Designing a minibinder for a ClbS/DfsB family protein

A loop tryptophan, followed directly by two acidic residues, stands out in an aromatic-rich site on the target, a ClbS/DfsB family four-helix bundle protein from Chloroflexota.

Target sequence: MDKANVLEKMQAERAKLDGLLATLSAEQMCQTTLENEWSVKDVLAHIAVWERRCVGWIQAGLRGEKPDKPEQGYTWEDLVTLNEKTFLENRGRTLNDVQADSRLAYQQLLEQVQALSEDDITNPQRFPWTKRHGLVPYIAANSYEHYQEHFAQIHKWLADEMMQA

Starting minibinder, 63 residues: MFFYHRFIFFYLEKGDDDDDDDSEDDIFERIAERILSVFAKKGLFDEIIRFRFWFSSYMRRRR

All structures and binding changes here are computed rather than measured. Each candidate is made by editing the incumbent, the best design so far. Initially, the binder's opening loop and first helix supply most of the interface, meeting that tryptophan, W76, among others, while its second helix lies against target E77.

Problem. F2S and H5T shrink two binder rings. F2, in the opening loop, rests against target W38, H46, N83 and H150. H5, in the first helix, touches target W50 and H146 and hydrogen-bonds to N142 and, through backbone, E149. Is predicted binding weaker or stronger?

Solution. Much weaker, with no reliable placement on the target, so the start remains the incumbent. Small hydroxyl side chains probably cannot replace ring packing, though either edit could be responsible.

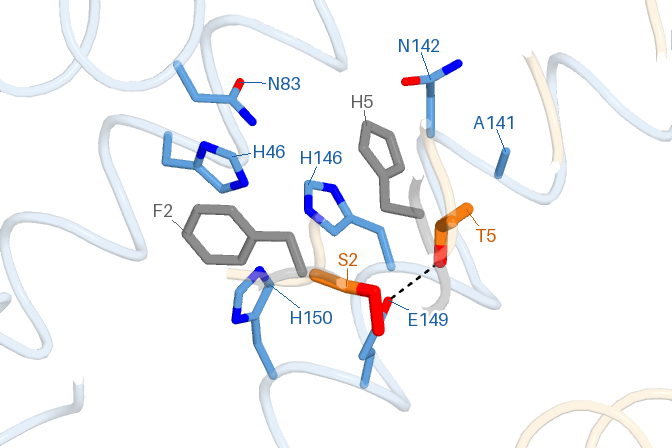
F2S and H5T near target H46, N142, H146 and H150, with old side chains gray, new ones orange and target residues blue. The close-ups each come from a single predicted structure, whose polar contacts are dashed; the text counts only contacts that most of the models share.

Problem. F2Y adds a hydroxyl to the ring beside target H46. E13R reverses a first-helix charge that pairs with target K69; this glutamate also touches W76 and hydrogen-bonds to Y138. Is modelled binding lower or higher?

Solution. Far lower, and the pose is uncertain. Arginine may be repelled by target K69, but its effect cannot be separated from the tyrosine's.

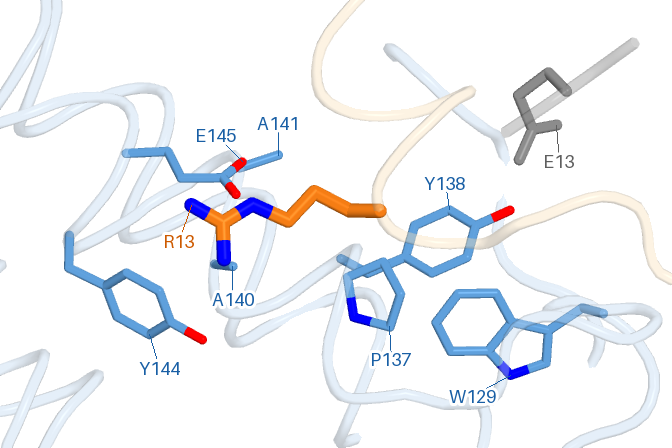
E13R laid onto the incumbent's pose, with target W129, Y138 and E145.

Problem. Suppose the incumbent acquires F2Q and E13M, replacing the ring against target W38 and the acid paired with K69. Which way would binding be expected to move?

Solution. Sharply downward, most likely. No dependable arrangement emerges. Glutamine lacks an aromatic face and methionine a charge, and either absence could matter.

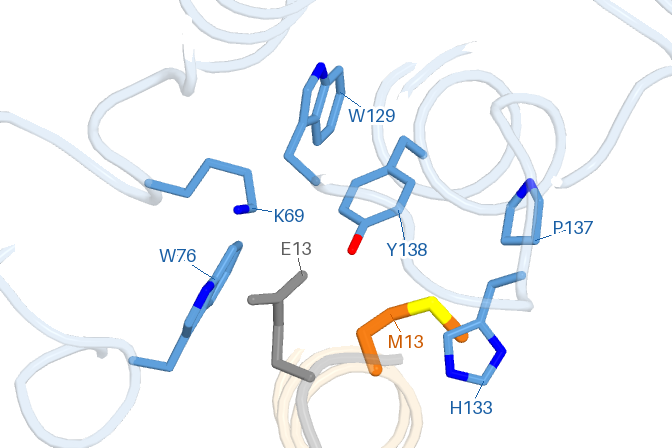
E13M with target K69, W76 and Y138.

Problem. Binder L12, in the first helix, nestles against target H133, P137 and Y138, while second-helix R34 forms a salt bridge with target E77. True or false: L12V with R34A would boost predicted affinity.

Solution. False; it falls steeply, leaving the new contacts unknown. Valine is shorter and less suited to helices than leucine, and alanine cannot pair with an acid, so both are plausible causes.

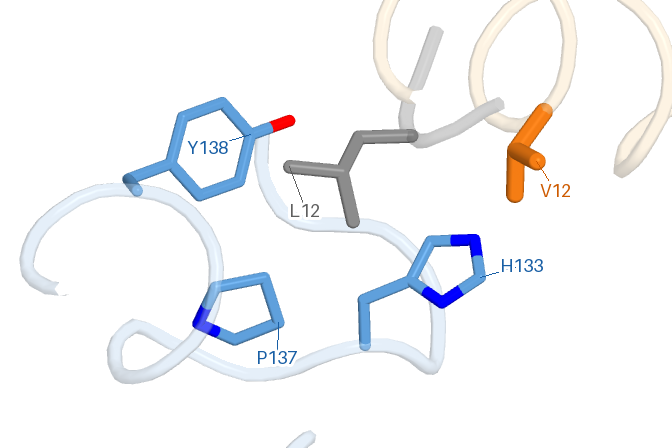
L12V beside target H133, P137 and Y138.

Problem. F3P changes a first-helix residue with a backbone hydrogen bond to target E149. H5Y enlarges the ring beside target W50 and H146. Is the pair an upgrade?

Solution. No, a large predicted downgrade, without a trustworthy pose. Proline has no backbone amide hydrogen to donate, and tyrosine may be too long to preserve the bond to target N142.

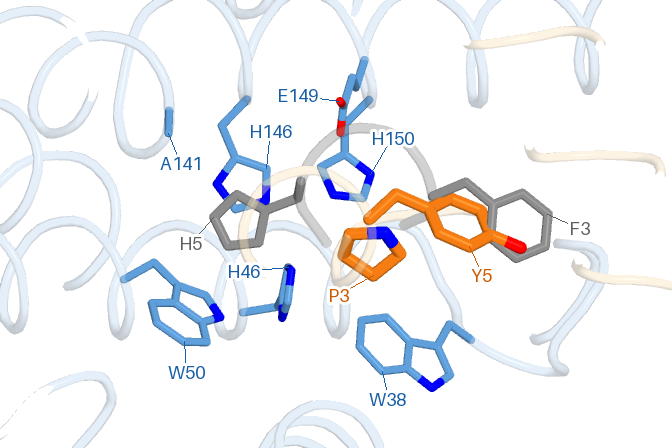
H5Y and F3P with target W50, H146 and E149.

Problem. F2V, F3H and E13N alter the residues meeting target W38, E149 and K69, respectively. Does this candidate bind more weakly or more strongly in the model?

Solution. Much more weakly, and its position is unresolved. Losing the ring at binder position 2 and the charge at 13 is a plausible cause, with the share of F3H unknown.

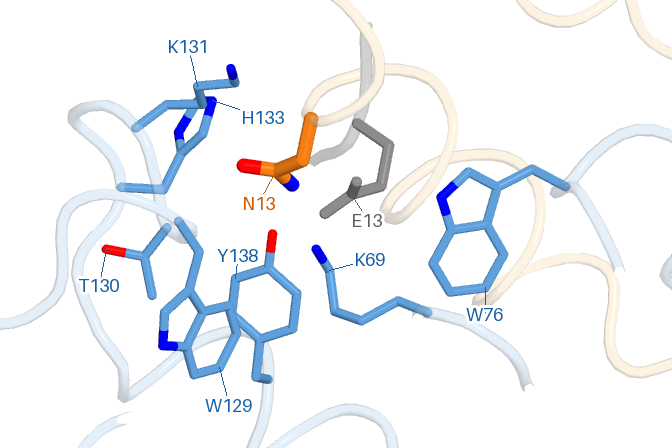
E13N among target K69, W76, H133 and Y138.

Problem. E13S and R34N neutralize the partners of target K69 and E77, while F3M changes a residue whose backbone bonds to E149. Is computed binding lower or higher?

Solution. Far lower, with no convincing complex. Giving up both salt bridges may cost more than short polar groups can recover. Methionine could in principle keep the backbone bond.

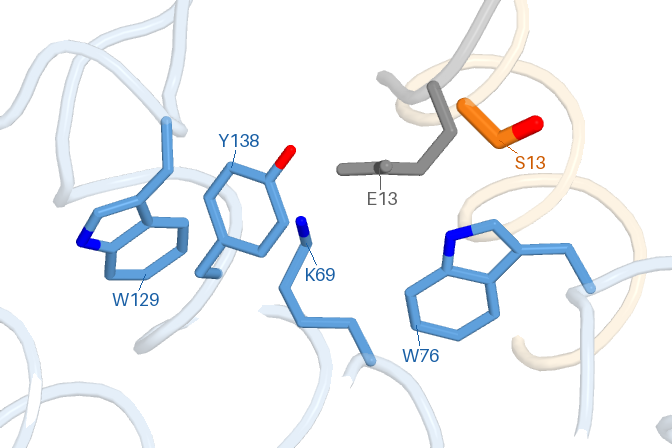
E13S with target K69, W76 and Y138.

Problem. First-helix Y4 lies against target E145 and hydrogen-bonds to it, with a backbone bond to E149. Second-helix K42 only grazes target E77. Where would Y4L with K42Y move predicted binding?

Solution. A long way downward, most likely, and the binder finds no clear seat. Leucine lacks tyrosine's ring and hydroxyl, which may matter, although added bulk at binder position 42 could also hurt.

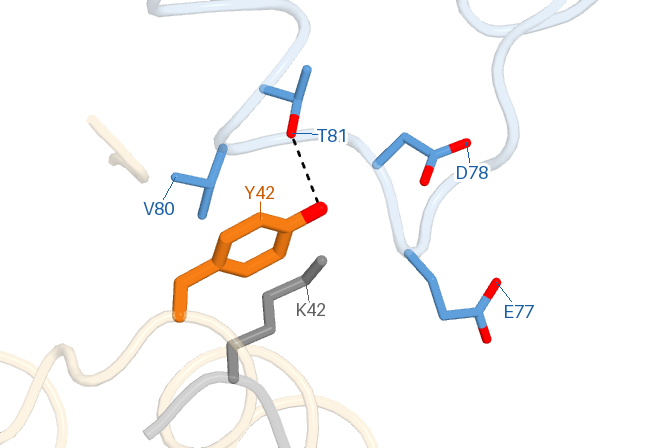
K42Y near target E77, D78 and V80.

Problem. H5Y replaces the histidine bonded to target N142. F9M replaces a first-helix ring touching target W57, W76, A141 and N142. True or false: together they raise modelled affinity.

Solution. False; it drops sharply, and the contacts cannot be read reliably. H5Y has now appeared in two setbacks, suggesting a snug fit around histidine, though it has not been tested alone.

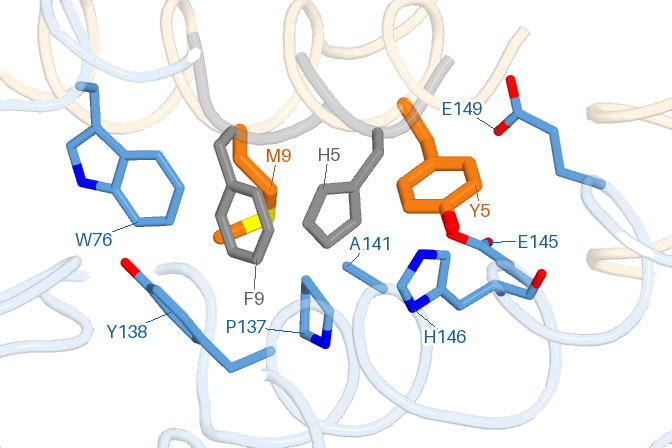
F9M and H5Y with target W76, A141 and H146.

Problem. F9Y adds a hydroxyl to the ring beside target W57 and W76. V38M lengthens a second-helix residue resting on target E77. Is this an upgrade?

Solution. No, a severe downgrade in the prediction, with an unsettled pose. Burying a hydroxyl without a partner could be costly, as could accommodating the longer methionine.

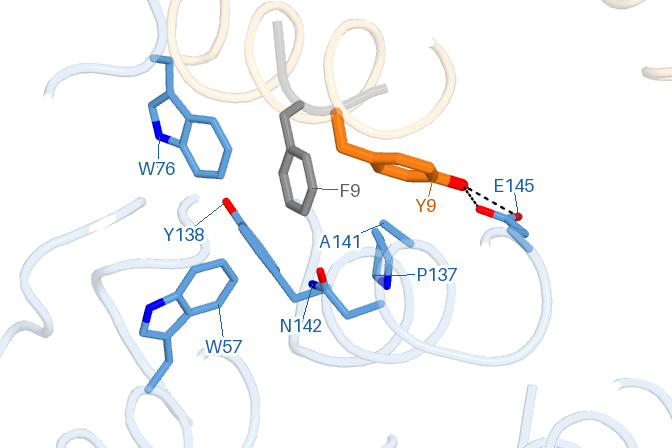
F9Y among target W57, W76, A141 and N142.

Problem. E13K reverses the charge facing target K69. K14R replaces a first-helix lysine near target R132 that has a backbone bond to K131. F39Q changes a second-helix ring that brushes target V80. Is expected binding weaker or stronger?

Solution. Much weaker, with no credible placement. Positive side chains at both binder positions 13 and 14 probably suit this basic patch poorly, though no edit is isolated.

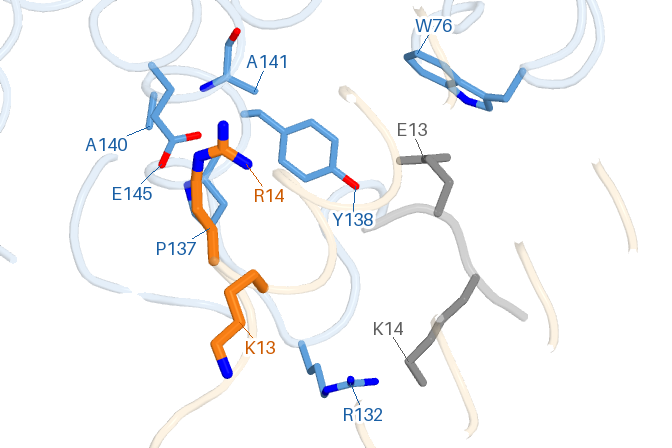
K14R and E13K laid onto the incumbent's pose, with target W76, R132 and Y138.

Problem. F2W enlarges the ring against target W38, H46, N83 and H150. K42M removes a charge from the fringe of target E77. Is predicted binding lower or higher?

Solution. Lower. Binder W2 keeps target W38 and H150 but trades H46 and N83 for E149 and Q153. Binder M42 reaches target V80, while binder M1 loses W38. The larger ring seems to sit differently and disturb its neighbour, although K42M may contribute.

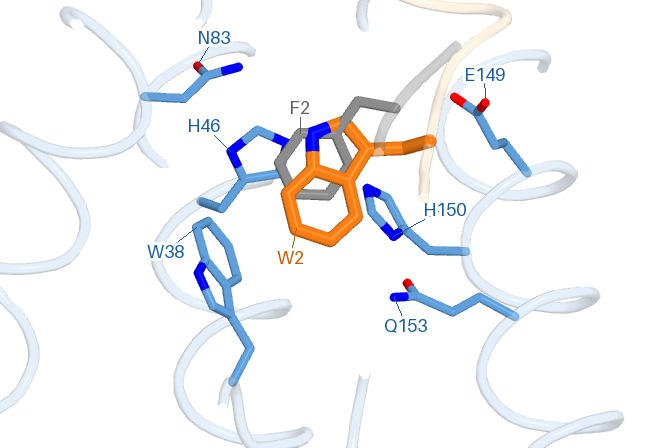
F2W with target W38, H46, H150 and Q153.

Problem. F9Y modifies the ring beside target W57, L12E puts an acid where leucine meets H133, P137 and Y138, and R34K shortens the partner of target E77. Which way would modelled binding go?

Solution. Steeply downward, most likely, with no well-defined pose. A charge on a surface suited to leucine is a reasonable suspect, but so is the recurring F9Y.

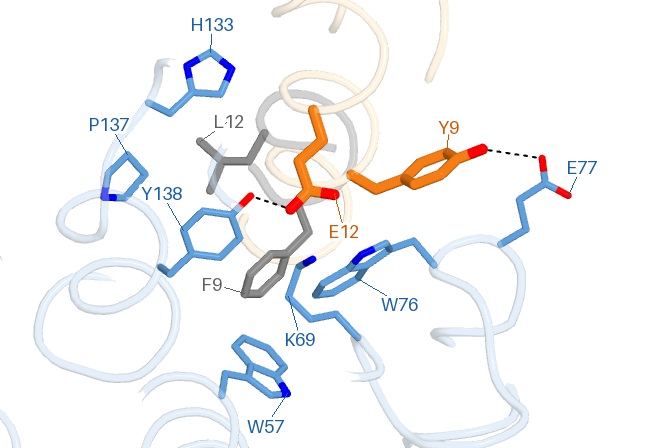
F9Y and L12E with target W57, W76, H133 and P137.

Problem. First-helix R6 leans on target L79, and second-helix K41 has no lasting target contact. True or false: R6L with K41R would boost computed affinity.

Solution. True, it goes up, and this candidate becomes the incumbent. Binder L6 keeps the contact with target L79, and R41 forms a salt bridge with target E77. Elsewhere, binder K42 pairs with target D78, and binder R50 hydrogen-bonds to target N36. Leucine plausibly matches its nonpolar partner better, while arginine reaches the acidic loop. Either or both may explain the gain.

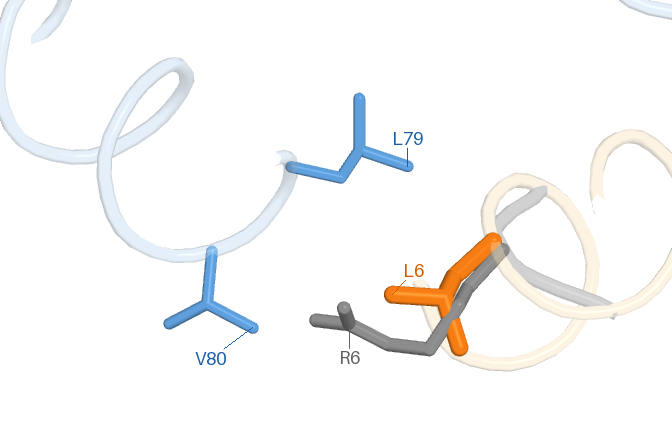
R6L beside target L79 and V80.

Problem. I8R changes a first-helix residue that skims target A141 and E145. F9S removes the ring now touching target W57, W76, Y138, A141 and N142. K14F replaces the lysine beside target K131 and R132. Is the combination an upgrade?

Solution. Yes, a predicted upgrade, and all three edits join the incumbent. Binder R8 forms a salt bridge with target E145, while S9 and F14 both touch target W76. Binder L12 gains a backbone bond to target Y138 and E13 a hydrogen bond to W76, though binder F10 leaves E77. The new charge pair and relief of repulsion near target R132 may outweigh the lost packing. Whether serine helps or is merely tolerated remains open.

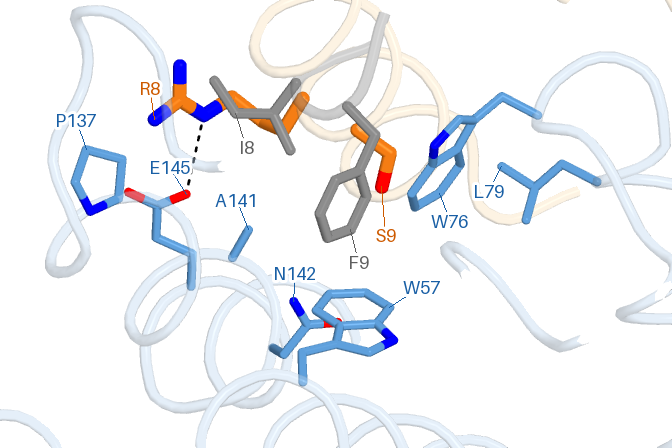
F9S and I8R with target W57, W76 and E145.

Problem. F2Q removes the ring now against target W38, H46, H150 and Q153. E13Y replaces the acid bonded to target K69, W76 and Y138. G15Q changes a loop glycine with a backbone bond to target R132. Is predicted binding weaker or stronger?

Solution. Much weaker, so the incumbent stays. Binder Q2 touches target E149, H150 and Q153, leaving W38 and H46. Binder Y13 spreads across target W57, K69, W76, L79 and Y138 without the former polar bonds, and Q15 only brushes R132 and H133. Binder L12 loses its backbone bond to target H133, and K42 its bridge to D78. Broader packing apparently cannot repay these combined losses.

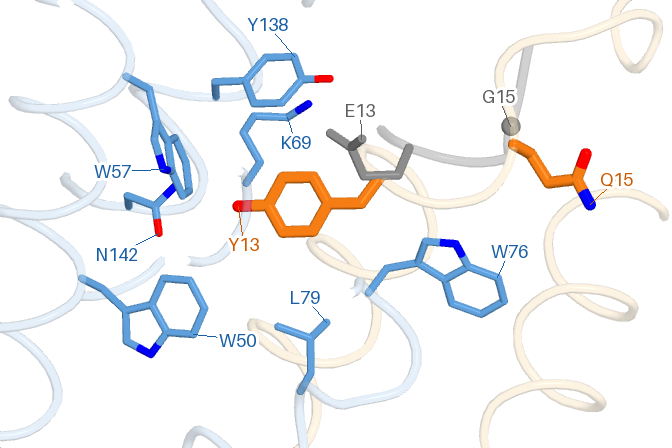
E13Y and G15Q with target W57, K69, W76 and Y138.

Problem. In the incumbent, neither R34 nor third-helix Y58 holds a steady contact with the target. Where would R34K with Y58F move expected binding?

Solution. Probably nowhere; it stays about flat, and the edits are not kept. Binder K34 just grazes target E77, and F58 remains unengaged. Conservative changes outside the main interface presumably have little to disturb.

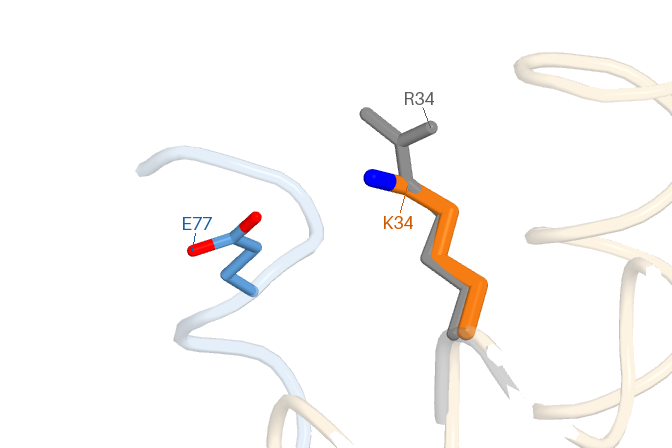
R34K near target E77.

Problem. Binder D18, in a loop, and S56 and R61, in the third helix, lack persistent target contacts. True or false: D18G, S56A and R61A would raise predicted affinity.

Solution. False; it stays roughly level, and the incumbent stands. None of the replacements engages the target either, which probably explains the result.

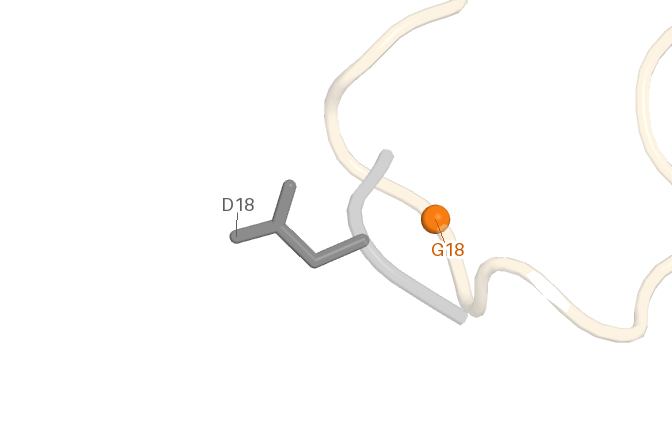
D18G with the old binder laid onto the new pose and no target residue close enough to draw.

The best design overall carries R6L, I8R, F9S, K14F and K41R. It is predicted to bind far better than the start, with a confidently modelled interface.

Final sequence: MFFYHLFRSFYLEFGDDDDDDDSEDDIFERIAERILSVFARKGLFDEIIRFRFWFSSYMRRRR

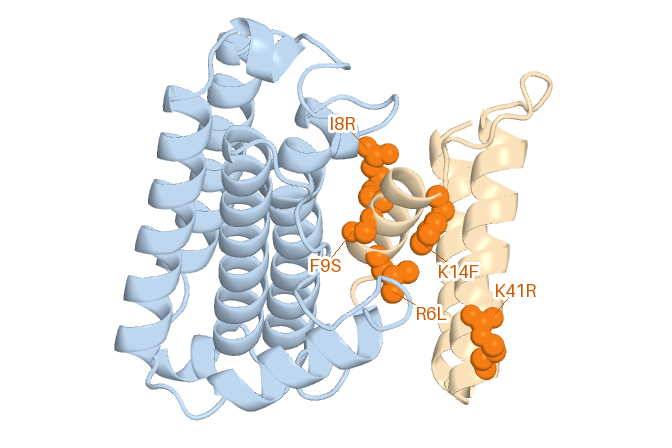
The whole final complex, with the target pale blue, the binder pale orange and side chains that differ from the start as orange spheres.

The predictions favor a binder anchored by its opening loop and first helix: phenylalanine at 2 against target W38, H46 and H150, tyrosine at 4 bonding to E145, histidine at 5 between W50 and H146, leucine at 12 on H133, P137 and Y138, and glutamate at 13 pairing with K69. Because edits always come in groups, each preference is an inference.

Around those anchors, they favor matching the local chemistry. That means leucine at binder position 6 for target L79, aromatic rings at 10 and 14 for target W76, and positive side chains at 8, 41 and 42 for target E145, E77 and D78, respectively. Binder position 9 can be small, at least alongside R8 and F14.

They disfavor designs that resize the rings at binder positions 2 and 5, shorten or charge the leucine at 12, or give up the acid at 13, and they show little to gain from the edits tried away from the interface.